# A nanobody against a strand surface of YvqF

The surface this nanobody covers is made of β-strands and neighboring loops, with isoleucines and a valine set among many acidic side chains. It belongs to the cell wall-active antibiotic response 4TMS protein YvqF from Natranaerovirga, and the sequence used may be just one domain.

Target: MSLKKKGIAFIALSGAGFLIYKVTGKVNKLKNEYEKCFTFTGKEIRYDQEIFNSESVAAAFSAVEIDFTGAELEEDVNILDLYCEFSAISIKVPEDWNIILEGKNKKSAIQNKAINENDYEDGPKLIIKYDIRFSALEIKN

Starting nanobody: QVQLVESGGGLVQVGGSLRLSCVVSGSSSNDYIIGWYRQAPGKRREMVADILSSGRTLYAGSVKGRFTISRDNAKKTSYLQMNNVKPEDTGVYYCRLLKRYLYWGQGTQVTVSS

The predicted pose of the binder on its target:
């Protein structure tokens, strides 16, 4: 029964091909929607005397560290629009920034370990607007 | 393309009230932060108030208790209610929308007179 065995092999290959197609489609969609997109990688983004202009970042199957300690802000209110899926994200922030977390969490851990003197009405604010799924997010000093 | 149109500026006496409006066009969703910034002559543009898509509000300390920001997502409009205005509230008031990028309105003048 060569045709039945070929049929079973075709179904198995189609299943694997369909999963690869779905993952590739997701990655392409994220690359179109987010200014920075990290997939299947480990990466560190460090702002060293650089201006942070509100940005969008996506991570999928990745470990990403974002270090804002050297960043300069031109605006009083800034946003990091963050999408994470099957990822681990660590964000290091200066102690004088006010960190505001807002977003959606699906089966993910969020830990804000940053020392916030908080509601400094005169200090710069970073709003981390997150959509995280099956991921870990840590904010620290 | 996102566009912001401010209205409601003008002359107001110290202690009076004024209401600013900002109409948002060109956005298919309400998932943005919208707010009001002001610039007095010779000063940098400063935050007055912001309202998040969740409804959470942020105020500059100098306006807290006197100004109230709100938004009507059905009308795609943000409002700034300015009560008990002071001379230091004089300036050009800009609507600002923050999503992925910053968008600014052209500004509306508010002048507080004695």
């Amino acid at each position: 029964m060569s045709l039945k065995k070929k049929g079973i092999a075709f179904i198995a290959l189609s299943g694997a091909g369909f999963l690869i197609y779905k993952v590739t489609g997701k990655v392409n969609k994220l690359k179109n929607e987010y200014e920075k997109c990290f997939t299947f990688t480990g990466k560190e983004i460090r702002y060293d005397q650089e201006i942070f202009n509100s940005e969008s970042v996506a991570a999928a199957f990745s470990a990403v560290e974002i270090d804002f300690t050297g960043a300069e802000l031109e605006e009083d209110v800034n946003i990091l629009d963050l999408y994470c899926e099957f990822s681990a994200i660590s964000i290091k922030v200066p102690e004088d920034w006010n960190i505001i977390l807002e977003g959606k969490n699906k089966k993910s851990a969020i830990q804000n370990k940053a020392i916030n003197e908080n509601d400094y009405e005169d200090g710069p604010k970073l709003i981390i607007k997150y959509d995280i799924r099956f991921s870990a997010l840590e904010i620290k000093n | 393309q996102v566009q912001l149109v401010e209205s409601g500026g003008g002359l107001v006496q110290v202690g009076g009230s004024l209401r600013l409006s900002c109409v948002v066009s060109g956005s298919s969703s309400n998932d943005y932060i919208i707010g009001w910034y002001r610039q007095a002559p010779g000063k940098r543009r400063e935050m007055v108030a912001d309202i998040l898509s969740s409804g959470r509000t942020l105020y500059a300390g100098s306006v807290k208790g006197r100004f109230t920001i709100s938004r009507d997502n059905a009308k795609k409009t943000s409002y700034l209610q300015m009560n008990n205005v002071k001379p230091e509230d004089t300036g050009v008031y800009y609507c600002r929308l923050l999503k992925r990028y910053l968008y600014w309105g052209q500004g509306t003048q508010v002048t507080v007179s004695s």

Numbering is sequential along each chain and follows no antibody scheme. Nothing here is measured at the bench: the structures are predicted, and each mutation is judged by a computed assessment of the interface. Every mutant is built on and compared with the baseline, the best design up to that point.

## 1. Leu52Ser and Leu98Asp

The binder's Leu52, in CDR2, rests against target Glu102, while Leu98, in CDR3, lies on target Asn78 and Ile79. The calculation disfavors the pair. No reliable pose emerges, so there are no new contacts to inspect. Giving up two hydrophobic side chains and bringing a carboxylate toward an acidic surface could both contribute.

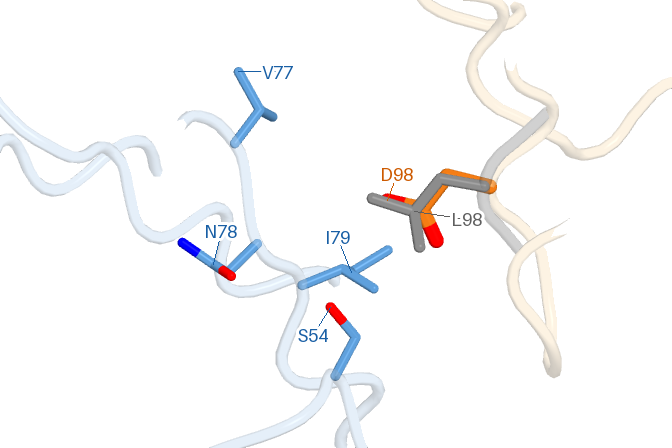
Leu98Asp overlaid on the baseline pose near target Ser54, Val77, Asn78 and Ile79, with the old side chain gray, the new one orange and target residues blue. Dashes in these pictures mark polar contacts in a single prediction; the text counts only contacts that most of the models share.

## 2. Asp31Ser and Tyr101Phe

Asp31 in CDR1 forms a salt bridge with target Lys129, and Tyr101 in CDR3 just grazes target Glu35. This mutant is disfavored and cannot be placed with confidence. Losing the salt bridge is the likelier cause, though the two changes are not separated.

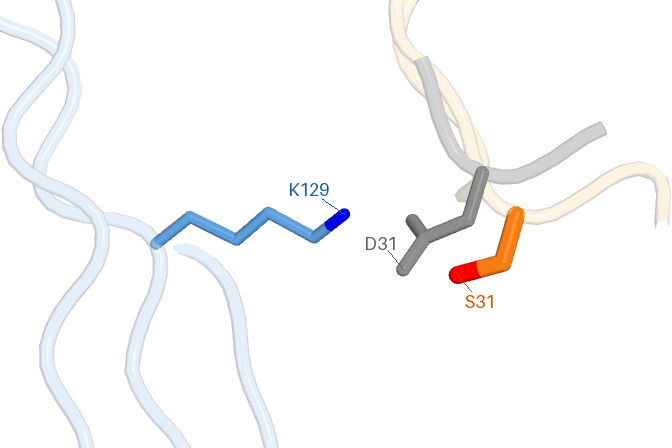
Asp31Ser beside target Lys129.

## 3. Leu52Arg and Tyr59Asn

Both mutations fall in CDR2, where Leu52 leans on target Glu102 and Tyr59 brushes target Glu121. Together they are disfavored by the calculation, and the pose is uncertain. An arginine near a glutamate looks attractive, but the site may suit a compact hydrophobic group better.

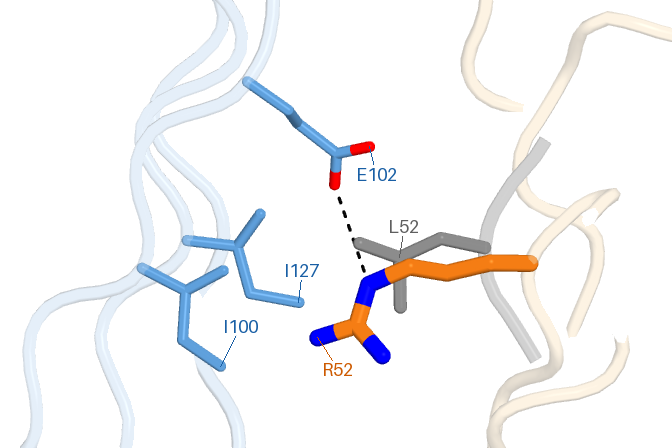
Leu52Arg with target Ile100, Glu102 and Ile127.

## 4. Ser53Pro and Leu102Met

The binder's Ser53, in CDR2, has no consistent target contact, and its Leu102, in CDR3, sits against target Glu75. The calculation strongly favors this mutant, which becomes the baseline.

Pro53 only skims target Glu102 and Lys129, while Met102 reaches target Asn53 as well as Glu75. Elsewhere, binder Ile33 meets target Ile79, binder Arg100 gains a backbone hydrogen bond to target Ser54, and framework Arg45 takes over the Glu75 salt bridge from Arg96. Proline may stiffen CDR2, and flexible methionine may help CDR3 settle, but neither can be credited alone.

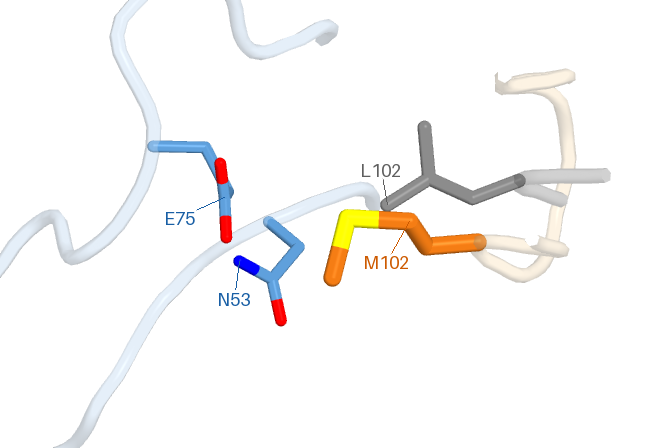
Leu102Met next to target Asn53 and Glu75.

## 5. Lys99Tyr

Lys99 in CDR3 makes only glancing contact with target Ser54 and Ile79. Tyrosine is favored here and is carried forward.

The new ring hardly touches the target, just brushing Asp81. Its neighbor Arg100, however, trades the bond to target Ser54 for a salt bridge with Glu33 and both packing and a hydrogen bond with Tyr34. Binder Ile33 and Leu98 lose touch with target Ile79 and Asn78, respectively. The benefit is probably indirect, through the way the loop presents Arg100.

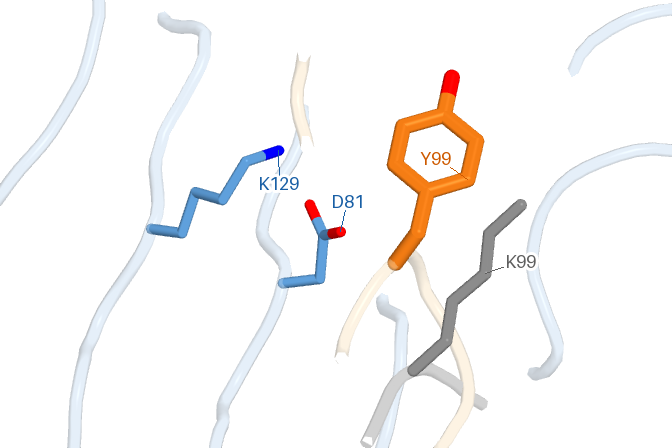
Lys99Tyr with target Asp81 and Lys129.

## 6. Leu52Ile and Tyr59Arg

Binder Leu52 now contacts target Ile127 as well as Glu102, and Tyr59 still grazes target Glu121. The combination is heavily disfavored by the calculation.

Ile52 keeps both partners, Arg59 finds no steady one, and some hydrophobic packing is even added on target Val77 and Ile79. The contacts do not explain the drop, and either mutation could be responsible.

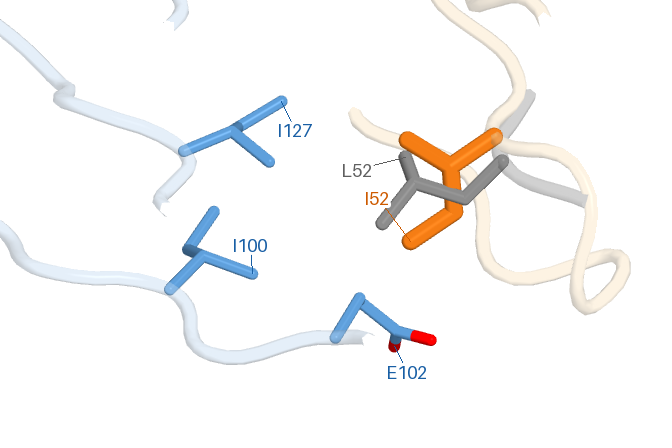
Leu52Ile among target Ile100, Glu102 and Ile127.

## 7. Arg56Tyr

The binder's Arg56, in CDR2, lightly touches target Ile100 and Glu102. The calculation disfavors tyrosine by a wide margin.

The ring lies on Ile100, and binder Leu58 gains target Lys125 and Ile127. CDR3, though, loses packing against target Asn53, Ser56 and Asp81. The ring may shift the whole binder at CDR3's expense, and losing a positive charge near Glu102 could add to the cost.

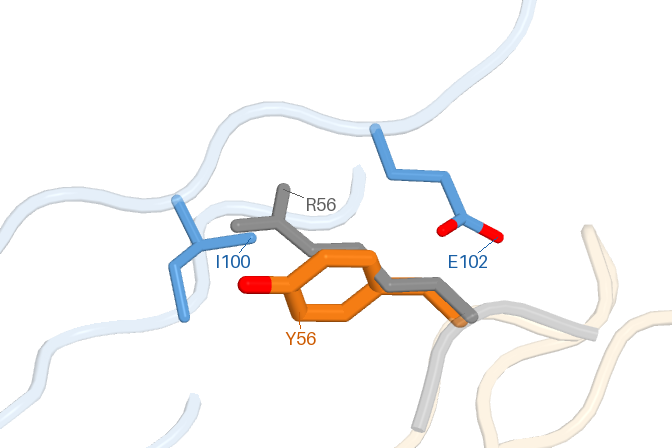
Arg56Tyr near target Ile100 and Glu102.

## 8. Leu98Phe

In this baseline, binder Leu98 packs only against target Ile79. Phenylalanine is favored by the calculation, giving a new baseline.

The ring spreads across target Ser54, Glu55, Ile79 and Asp81, and binder Ile33 regains Ile79. Binder Arg100 gives up some packing and moves its salt bridge from target Glu33 to Asp81, which brings it near the like charge of Lys129. A broad, flat side chain seems to cover these strands more fully than leucine does.

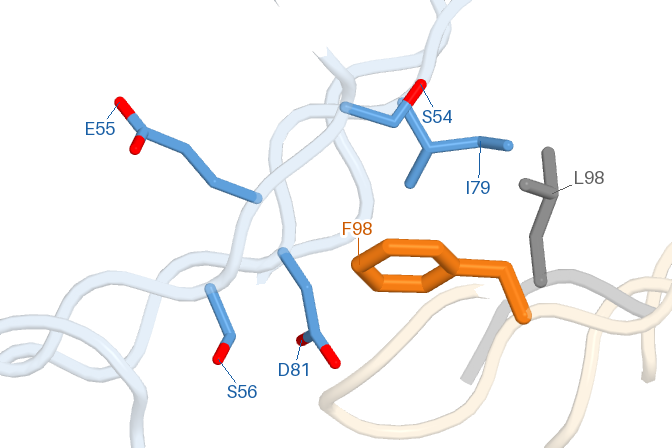
Leu98Phe against target Ser54, Glu55, Ser56, Ile79 and Asp81.

## 9. Ser54Ala

The binder's Ser54, in CDR2, hydrogen-bonds to target Glu102 through both backbone and side chain. The calculation is essentially indifferent to alanine, so serine stays. Ala54 keeps the backbone bond and packs against the glutamate, suggesting that the hydroxyl is dispensable.

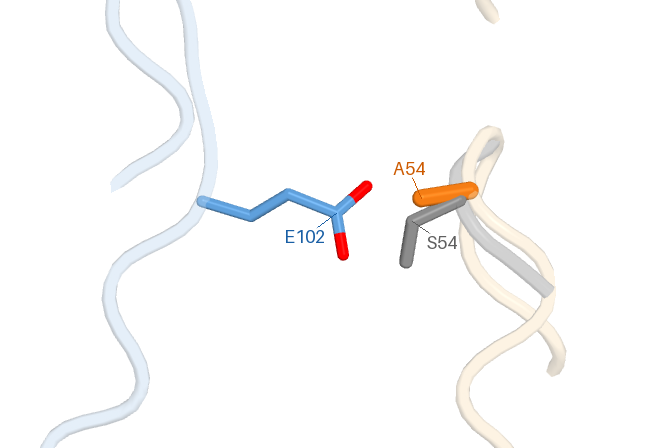
Ser54Ala beside target Glu102.

## 10. Leu52Arg and Met102Gln

Binder Leu52 lies on target Glu102 and Ile127, while binder Met102 by now only skims target Ser54 and Ile79. This mutant is disfavored.

The nanobody docks differently, with Arg52 forming a salt bridge to target Asp81 and hydrogen bonds to Ser56 and the Glu33 backbone. Gln102 has no steady partner. These polar contacts apparently fail to make up for leaving the original pose, although the glutamine may share the blame.

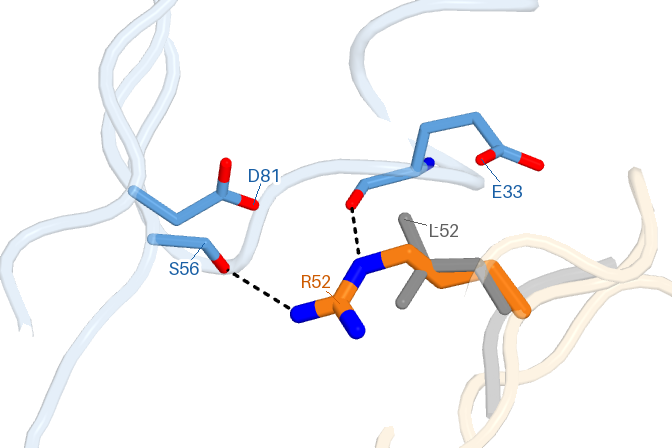
Leu52Arg with target Glu33, Ser56 and Asp81, the baseline binder superposed on the mutant's pose.

## 11. Arg100Ser

Binder Arg100 packs against and hydrogen-bonds to target Tyr34, pairs with Asp81, bonds through its backbone to Ser56 and lies close to Lys129. The calculation disfavors shortening it to serine.

Ser100 keeps the Ser56 bond and adds one to the target's Glu33 backbone, but the Tyr34 contacts and salt bridge are gone. Arginine's reach and charge appear to outweigh any repulsion from Lys129.

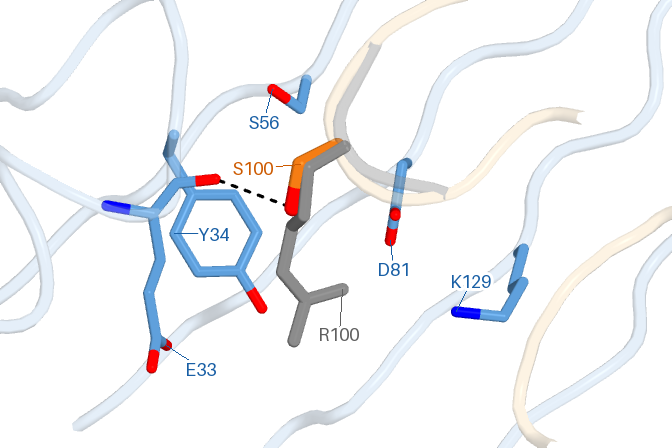
Arg100Ser surrounded by target Glu33, Tyr34, Ser56, Asp81 and Lys129.

## 12. Arg56Lys

Binder Arg56 now rests on target Ile100. Lysine is neither favored nor disfavored to any real degree, and arginine is retained. Lys56 packs on the same isoleucine. Set beside the tyrosine result, this suggests that a long, flexible, positive side chain suits the position.

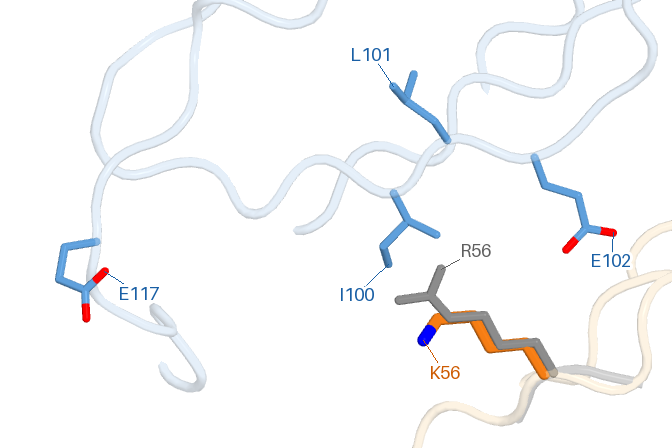
Arg56Lys with target Ile100, Leu101, Glu102 and Glu117.

## 13. Ile33Val

The binder's Ile33, in CDR1, touches target Ile79, Ile127 and Lys129. Valine comes out about even in the calculation, leaving the baseline unchanged.

Val33 keeps only Ile79, and framework Arg44 loses its salt bridge to target Asp76. New packing of binder Leu58 on target Val77 and binder Ser54 on target Glu102 may compensate.

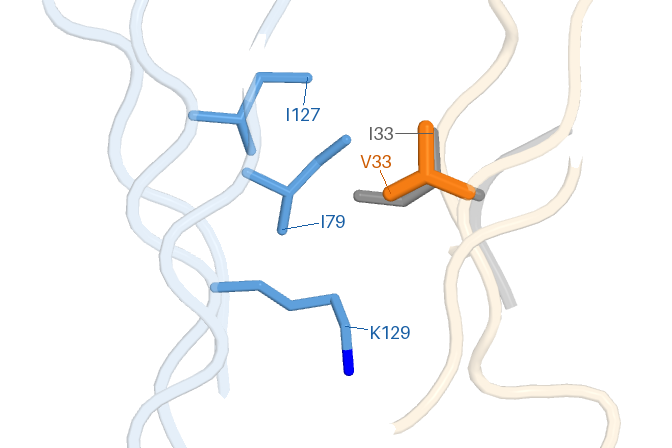
Ile33Val facing target Ile79, Ile127 and Lys129.

## 14. Tyr101Asp

Binder Tyr101 lies against target Glu35. The calculation shows no clear preference between it and aspartate, so tyrosine remains.

Asp101 puts a like charge near Glu35, while binder Arg100 adds packing on target Ser56. This position is probably peripheral enough for solvent to screen the repulsion.

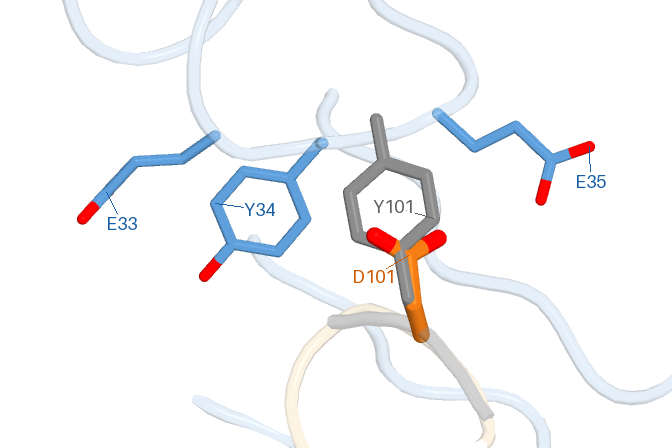
Tyr101Asp near target Glu33, Tyr34 and Glu35.

## 15. Ile33Arg and Phe98Met

Binder Ile33 and Phe98 share target Ile79, the first extending to Ile127 and Lys129, the second to Ser54, Glu55 and Asp81. The pair is sharply disfavored, and no dependable pose is found. Arginine would bring charge onto the isoleucines and toward Lys129, while methionine lacks the ring's breadth. Either could unsettle the interface.

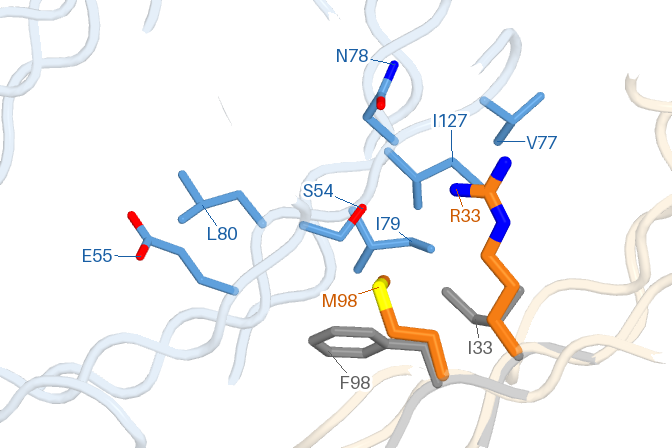
Phe98Met and Ile33Arg overlaid on the baseline pose, near target Ser54, Glu55, Val77, Ile79 and Ile127.

## 16. Leu58Asn and Arg100Phe

Leu58 in CDR2 covers target Ile100 and Ile127, and binder Arg100 engages target Tyr34, Ser56 and Asp81. The calculation strongly disfavors this mutant and cannot dock it convincingly. Asparagine is a poor match for two isoleucines, and phenylalanine cannot form a salt bridge, so both may contribute.

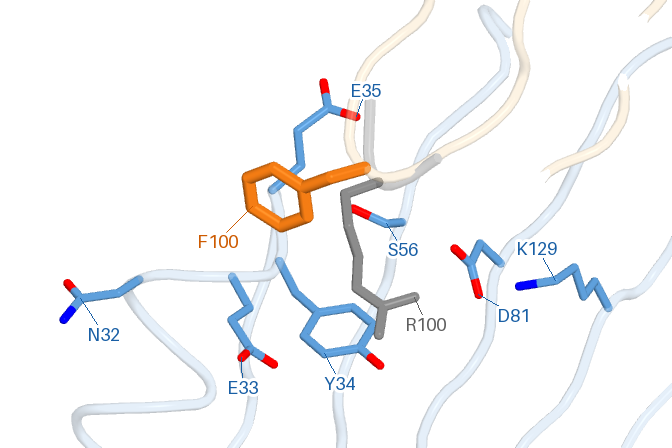
Arg100Phe overlaid on the baseline pose, near target Glu33, Tyr34, Ser56, Asp81 and Lys129.

## What the target asks of a binder

The best design is mutant 8, carrying Ser53Pro, Leu98Phe, Lys99Tyr and Leu102Met. It is strongly favored over the start, and its interface is predicted with confidence.

Final nanobody: QVQLVESGGGLVQVGGSLRLSCVVSGSSSNDYIIGWYRQAPGKRREMVADILPSGRTLYAGSVKGRFTISRDNAKKTSYLQMNNVKPEDTGVYYCRLFYRYMYWGQGTQVTVSS

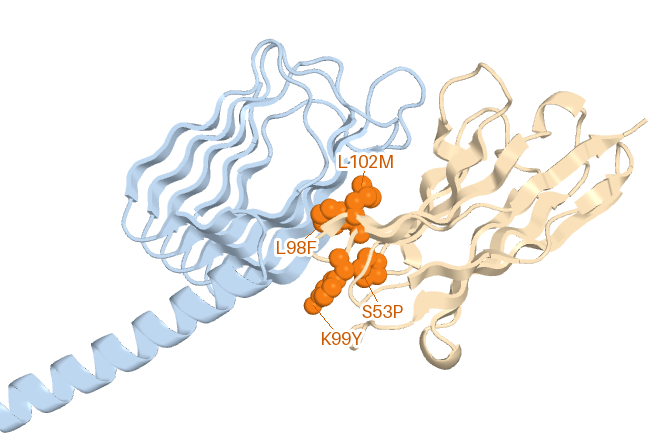
The final complex, with the target pale blue, the binder pale orange and the side chains that differ from the start as orange spheres.

The predictions favor hydrophobic cover over the target's Ile79, Ile100 and Ile127. On the binder, that means phenylalanine at 98, isoleucine or valine at 33, and probably leucine at 52 and 58, though those two are only ever changed alongside other positions. Tyr99 and the Pro53 and Met102 pair are also favored, perhaps for shaping the loops.

Around this core, the modelled interface matches charges. Binder Arg100 reaches target Asp81 and Tyr34, Asp31 pairs with Lys129, and framework Arg44 and Arg45 meet Asp76 and Glu75. Binder Tyr37, Met47 and Arg96 hydrogen-bond to the target at Asp76 and Val77. Position 56 accepts arginine or lysine, while 54 tolerates alanine and 101 aspartate.

The predictions argue against tyrosine at binder position 56 and against trimming Arg100. Less certainly, because the evidence comes from double mutants, they discourage removing Asp31 or placing polar or charged side chains at 33, 52, 58 and 98.